The starting design is a 76-residue helical minibinder that rests mainly its third and fourth helices against the target, a lipoprotein LPP20-like domain-containing protein from Helicobacter.

Starting design: SEAERLRRLYRREYRRYRRRYKPSDDDIEYAEQAFRFFLSLYESKDTAKILALFRYLKRNNSRVLRVLIRILEKAD

Target: MKKTLQNLAMGLFALVLAGCAGNSISDQAKEAVGWENAPKWVLNGADGDYSAVGDAPIIDKNVQFARTEATTSARAELAKKIEVIVHTNLRKEGTRVNDQVDEVVKNIVQEAAQRDMQGVRVEDTWIDDDGARIYVLVRLDKSSTKELQNKLSKQFKDLKPSQILATPTTSTPTAKK

Backbone model:
Amino acid sequence: MKKTLQNLAMGLFALVLAGCAGNSISDQAKEAVGWENAPKWVLNGADGDYSAVGDAPIIDKNVQFARTEATTSARAELAKKIEVIVHTNLRKEGTRVNDQVDEVVKNIVQEAAQRDMQGVRVEDTWIDDDGARIYVLVRLDKSSTKELQNKLSKQFKDLKPSQILATPTTSTPTAKK
Amino acid sequence: SEAERLRRLYRREYRRYRRRYKPSDDDIEYAEQAFRFFLSLYESKDTAKILALFRYLKRNNSRVLRVLIRILEKAD
């Protein structure tokens, strides 16, 4: 609750604009945020599965720095989406989610995000109509997507229900003294 | 009523967002406060402040901005 509402109110006072157009309020909203000419992937925040959008402000016309920041943002968003896709697929296959399954998923997603997989490419960039922010679309290419899907299938075929229940947690010598 | 319709649209659009991104409790609270503020402005027909709210969200939470723009598109 804290300062979110105060920040919203403060921003409103600074940005009041007398718009006048015959356009719908949704069209006025897109224009107001510099998205009048935005590609669909900016409006959606993705372009299909295994893709994500990041963005960064352009400060002092330093587009190269902003593009680097936006790319980092997009890769972080892709990692979050991969985790969600993996969990969704596990539930569709009837896999019971527990701490051991969660750890395997986190390891696979962490490897994909931190390894900077060679298959994650910048597919497109767009600078908003105001020249204030750059948007970057990244995608995990088809071969890397297949490798990820195969790795997931193998990992969870090896985690049969009996093996999941019988798999010991990482044993820690009892150090409670 | 318009408020009731907007709340229904919000629940639907935000549920779709939650399935895709698994927001934290803080993210959920932020989105709910932003929507309540948006609804208040929409009911008072304060278009200028709605646009200012959206400019603020562009800088601070583009995921919530996308949700609210979709709600507006469906309300139009």

On helix 3, binder Leu51, Phe54 and Arg55 cover the target helix around Ala29 and Ala32, while binder Lys58 forms salt bridges with target Asp128 and Asp130. On helix 4, binder Leu65, Arg66 and Ile69 gather around target Trp35. Further along, binder Leu72 and Asp76 meet the target between Ser24 and Ser26.

All structures and outcomes here are computed rather than measured, with binding predicted from a model's interface score. Each step modifies the working design, the best so far, and is compared with it. Substitutions are always in the binder.

The first step puts methionine in place of Phe37, glycine in place of Tyr56 and leucine in place of Arg66, and is predicted to weaken binding greatly. The binder adopts a different pose. Position 66 trades target Trp35, Leu43, Gly45 and a hydrogen bond to the Val42 backbone for target Phe13 and Val16. Leucine's side chain cannot make that bond, though glycine may also destabilize helix 3.

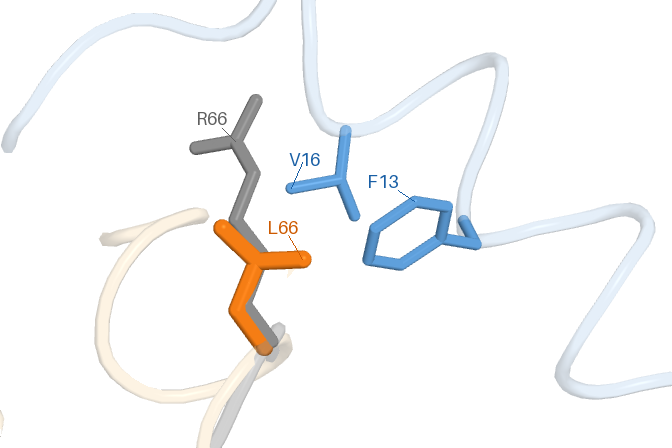
Leucine (orange) in place of Arg66 (gray, old binder overlaid on the new pose), with target Phe13 and Val16 (blue). In every panel, a dashed line is a polar contact in that particular model; the discussion ignores those that don't recur across predictions.

With tyrosine in place of Glu29, lysine in place of Ala34 and aspartate in place of Leu72, the design is far inferior by the score. Positions 29 and 34 make no lasting contact. The aspartate keeps leucine's neighbours, target Ile25 and Ser26, and adds hydrogen bonds to the serine, but these may not repay the cost of putting a charge against isoleucine.

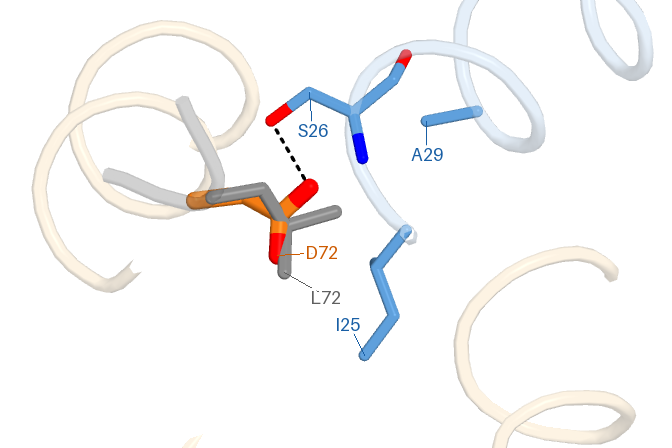
Aspartate in place of Leu72, with target Ile25, Ser26 and Ala29.

Tyrosine in place of Glu29, now with isoleucine in place of Leu72, is expected to hurt. Position 72 still touches target Ile25 and Ser26, so the contacts offer no explanation. Isoleucine branches nearer the backbone and may fit less well, but the tyrosine shared with the previous step could also be responsible.

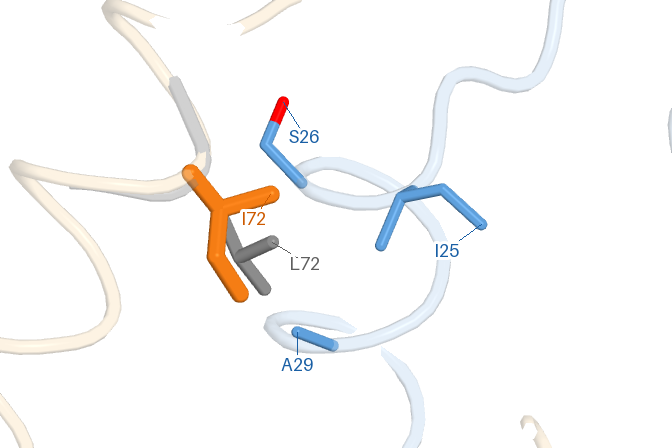
Isoleucine in place of Leu72, overlaid, with target Ile25, Ser26 and Ala29.

Leucine in place of Glu29 and phenylalanine in place of both Ala52 and Tyr56 leave predicted binding about the same. None of these positions steadily engages the target, before or after. A new hydrogen bond from binder Arg70 to the backbone of target Asn44 brings no evident benefit.

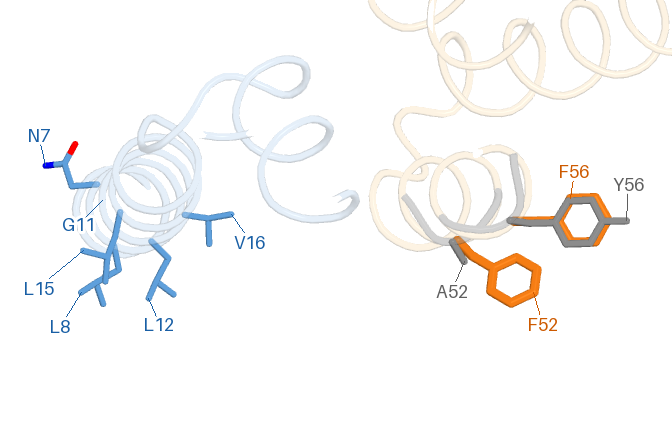
Phenylalanine in place of Ala52 and Tyr56, with target Leu8, Leu12 and Leu15.

Alanine in place of Arg20 and tyrosine in place of Ile69 are predicted to strengthen binding, and both enter the working design. Position 20 only grazes the target in either form. The tyrosine lies against target Lys30 and Trp35, as isoleucine does, and its broad ring may cover the lysine's carbon chain and the indole better. Binder Tyr21 also gains a hydrogen bond to target Lys81, and binder Lys22 no longer sits near the like charge of target Arg91, so the credit cannot be assigned.

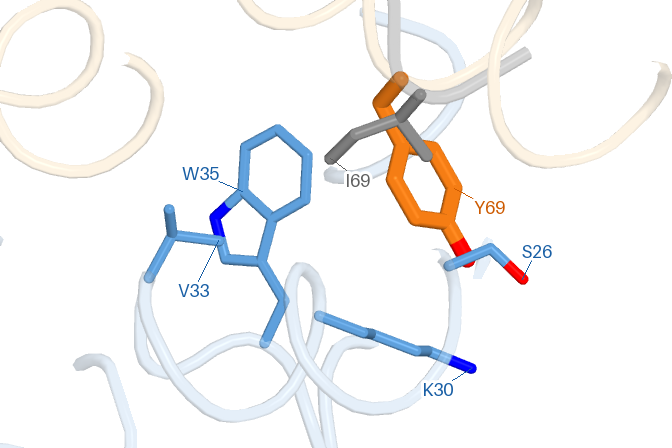
Tyrosine in place of Ile69, with target Ser26, Lys30, Val33 and Trp35.

With proline in place of Ala48, arginine in place of Ala52 and valine in place of Ser62, the design is predicted to bind more tightly, and all three are carried forward. The proline makes no lasting contact. The arginine reaches target Leu12 and Leu15, which alanine does not, presumably using its long carbon chain. The valine replaces serine's hydrogen bond to target Asp55 with packing, and the backbone of binder Arg59 gains a hydrogen bond to target Arg133. Any of these could contribute.

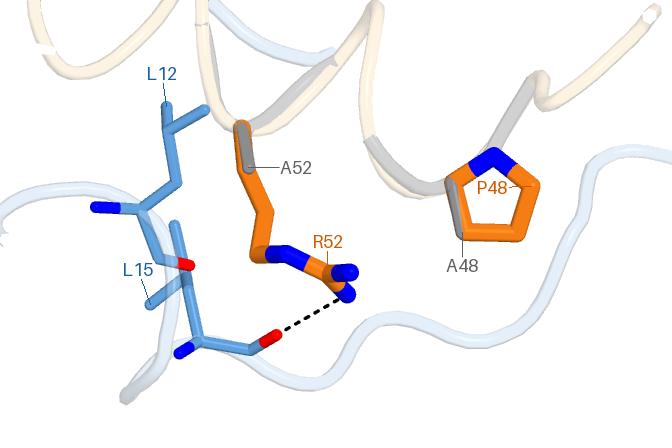
Arginine in place of Ala52 and proline in place of Ala48, overlaid, with target Leu12 and Leu15.

Arginine in place of Lys22, glycine in place of Lys45 and lysine in place of Glu73 come out level by the score. Position 22 settles against target Val84, position 45 stays uninvolved, and position 73 still only brushes target Ser26. These sites appear peripheral.

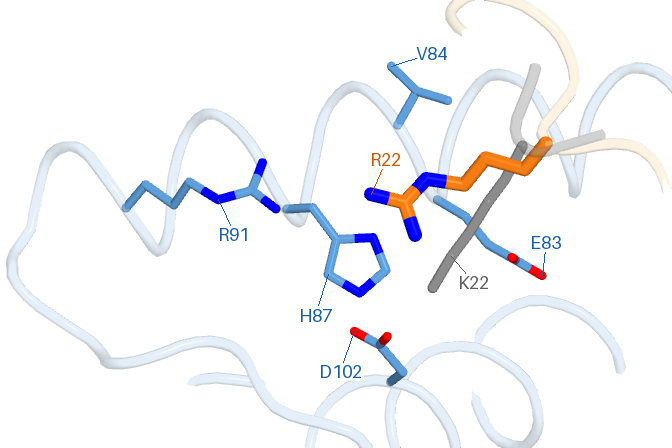
Arginine in place of Lys22, with target Glu83, Val84 and His87.

The next step pairs asparagine in place of Ala34 with lysine in place of Glu73, and predicted binding hardly moves. Position 34 gives up a faint contact with target Leu8, while the lysine rests more fully on target Ser26. Binder Phe37, Arg52 and Tyr56 lose their respective contacts with Leu5, Leu12 and Leu8 on the target's N-terminal helix, at no apparent net cost.

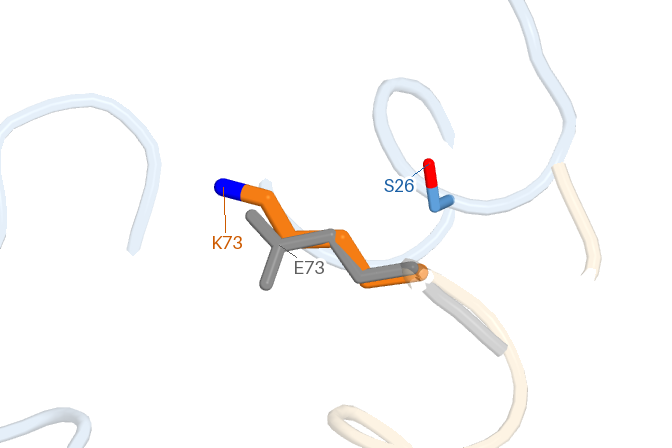
Lysine in place of Glu73, with target Ser26.

Aspartate in place of Tyr42, glutamate in place of Lys49 and lysine in place of Glu73 are predicted to weaken binding. Position 42 loses its light touch on target Ile25, and binder Leu51 parts from target Ala32. Since the lysine is tolerated in the previous two steps, the new acidic residues are likelier causes, although neither steadily contacts the target.

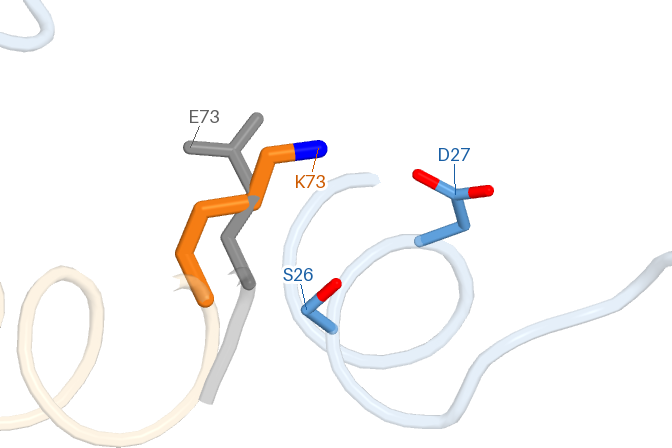
Lysine in place of Glu73, with target Ser26 and Asp27.

A variant with aspartate in place of Glu29, leucine in place of Tyr42 and phenylalanine in place of Val62 is predicted to bind much more weakly. Where valine touches target Asp55, the ring also reaches target Trp35, Arg133 and Tyr135. However, binder Arg59 loses its bond to target Arg133, and binder Leu51 its contact with target Ala32. The bulky ring may wedge the surfaces apart, though its effect is not isolated.

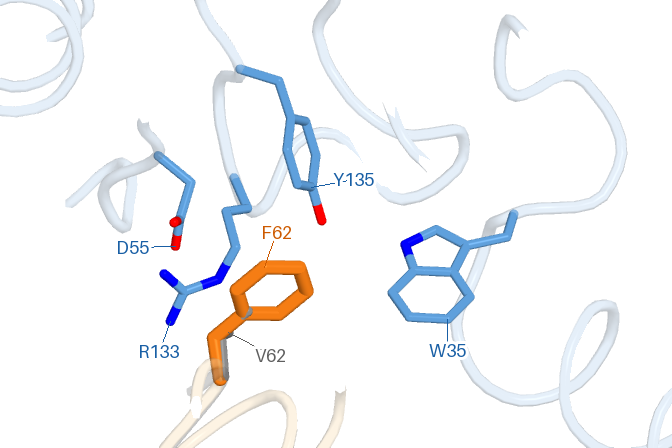
Phenylalanine in place of Val62, overlaid, with target Trp35, Asp55, Arg133 and Tyr135.

Glycine in place of Gln33, leucine in place of Phe38 and alanine in place of Arg63 make little difference by the score. Position 33 lets go of target Thr4 and Leu5, and position 38 remains out of contact. Removing the arginine ends both a salt bridge with target Glu77 and a close approach to positively charged target Lys80, effects that may cancel.

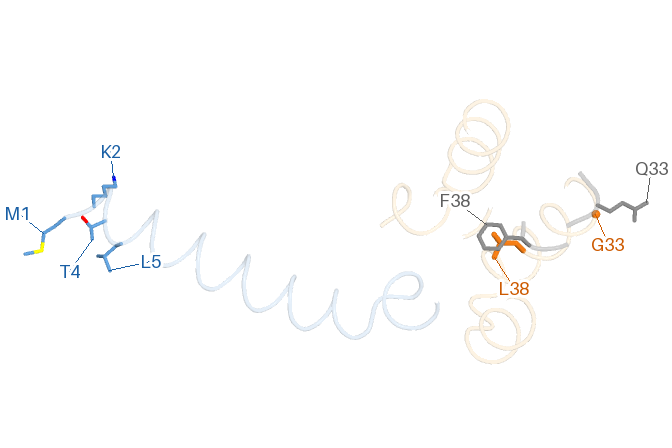
Glycine in place of Gln33 and leucine in place of Phe38, with target Thr4 and Leu5.

Isoleucine in place of Leu51, methionine in place of Leu65 and glycine in place of Tyr69 are expected to hurt badly. Position 51 keeps target Ala32 but loses Gln28 and Ala29, while methionine preserves the contacts with target Val33 and Trp35. Glycine gives up all of tyrosine's packing on target Ser26, Lys30 and Trp35, and may loosen helix 4. The losses at 51 and 69 are plausible causes.

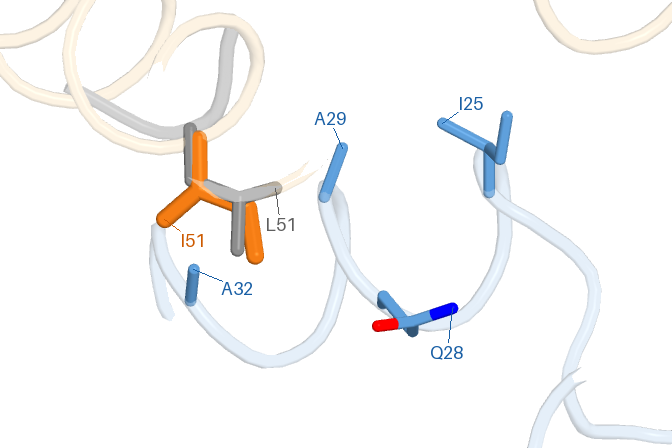
Isoleucine in place of Leu51, with target Gln28, Ala29 and Ala32.

With glutamate in place of Arg66, tyrosine in place of Arg70 and glutamate in place of Asp76, the design is far inferior by the score. It cannot be placed reliably on the target, so its contacts are unknown. In the working design, position 66 hydrogen-bonds to the backbone of target Val42 and position 76 to target Ser24 and Ser26, so two anchors may be disturbed at once.

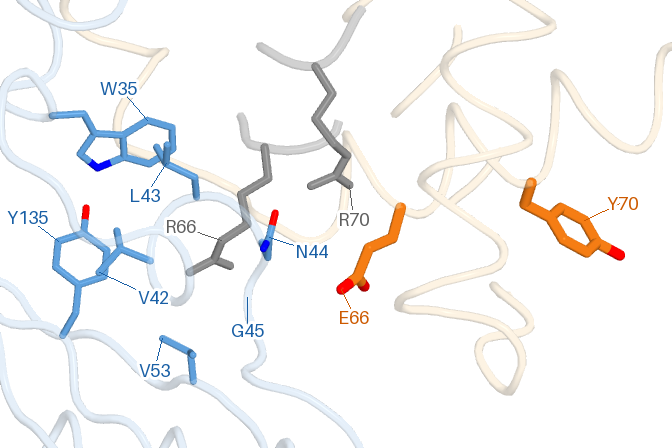
Glutamate in place of Arg66 and tyrosine in place of Arg70, laid onto the earlier pose, with target Val42 through Gly45.

Weaker binding is predicted for leucine in place of Phe37, asparagine in place of Lys49 and tyrosine in place of Arg66. Position 37 loses target Leu5, Leu8, Ala9 and Leu12, and position 49 still has no partner. The tyrosine touches target Trp35 and Gly45 but lacks arginine's hydrogen bond to target Val42. Either loss could matter.

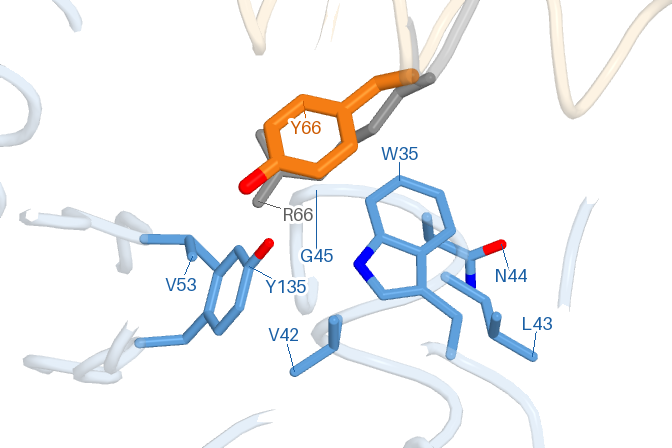
Tyrosine in place of Arg66, with target Trp35, Val42 and Gly45.

Arginine in place of Lys22 and lysine in place of Glu73 leave the prediction essentially unchanged. The arginine turns glancing contacts into salt bridges with target Glu83 and Asp102 and a hydrogen bond to target His87, while position 73 still skims target Ser26. Competition from water may limit the value of these new pairs, or contacts lost on the target's N-terminal helix may offset them.

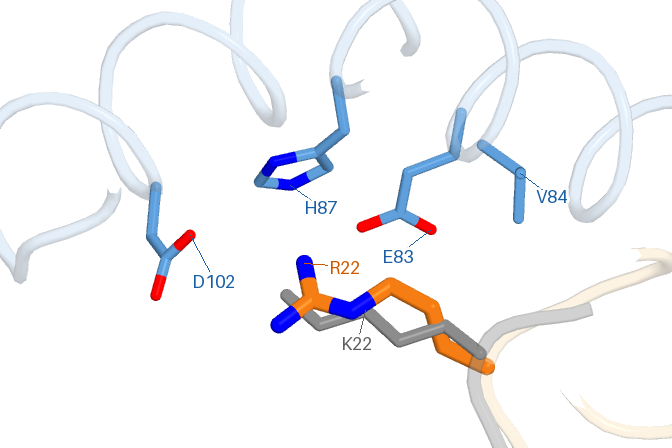
Arginine in place of Lys22, with target Glu83, Val84, His87 and Asp102.

Glutamine in place of Arg15 and valine in place of Thr47 are expected neither to help nor to hurt. Position 15 stays out of contact. Valine sits more firmly on target Ile25 than threonine does, a reasonable nonpolar match, while some packing on the target's N-terminal leucines again disappears.

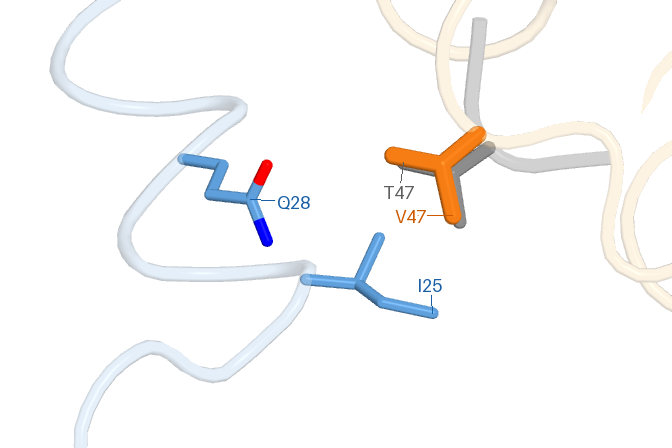
Valine in place of Thr47, with target Ile25 and Gln28.

The best design overall is the one from the sixth step, superior to the start by the score and modelled with a confident interface. It carries Ala20, Pro48, Arg52, Val62 and Tyr69.

Final design: SEAERLRRLYRREYRRYRRAYKPSDDDIEYAEQAFRFFLSLYESKDTPKILRLFRYLKRNNVRVLRVLYRILEKAD

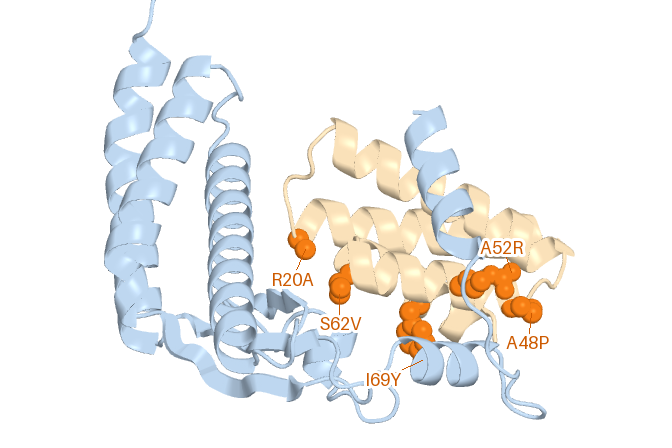
The final complex, with the target pale blue, the binder pale orange and side chains that differ from the start as orange spheres.

The predictions favor a binder whose helices 3 and 4 cover the target from Ile25 to Trp35 with largely nonpolar side chains: leucine at binder positions 51, 65 and 72, phenylalanine at 54 and tyrosine at 69, with a compact residue such as valine at 62. Around that core they favor polar anchors, with binder Arg66 donating a hydrogen bond to the target Val42 backbone and binder Asp76 accepting bonds from target Ser24 and Ser26. Binder Lys58 complements target Asp128 and Asp130, although it and binder Phe54 are supported by contacts alone.

Binder positions 22, 33, 47, 63 and 73 appear tolerant, and some contacts with the target's N-terminal helix come and go with little effect. Because substitutions always come in groups, the cautions are inferences. The predictions disfavor designs with a bulky ring at 62, glycine at 69 alongside isoleucine at 51, aspartate or isoleucine at 72, acidic residues at both 42 and 49, or any of the replacements tried for binder Arg66.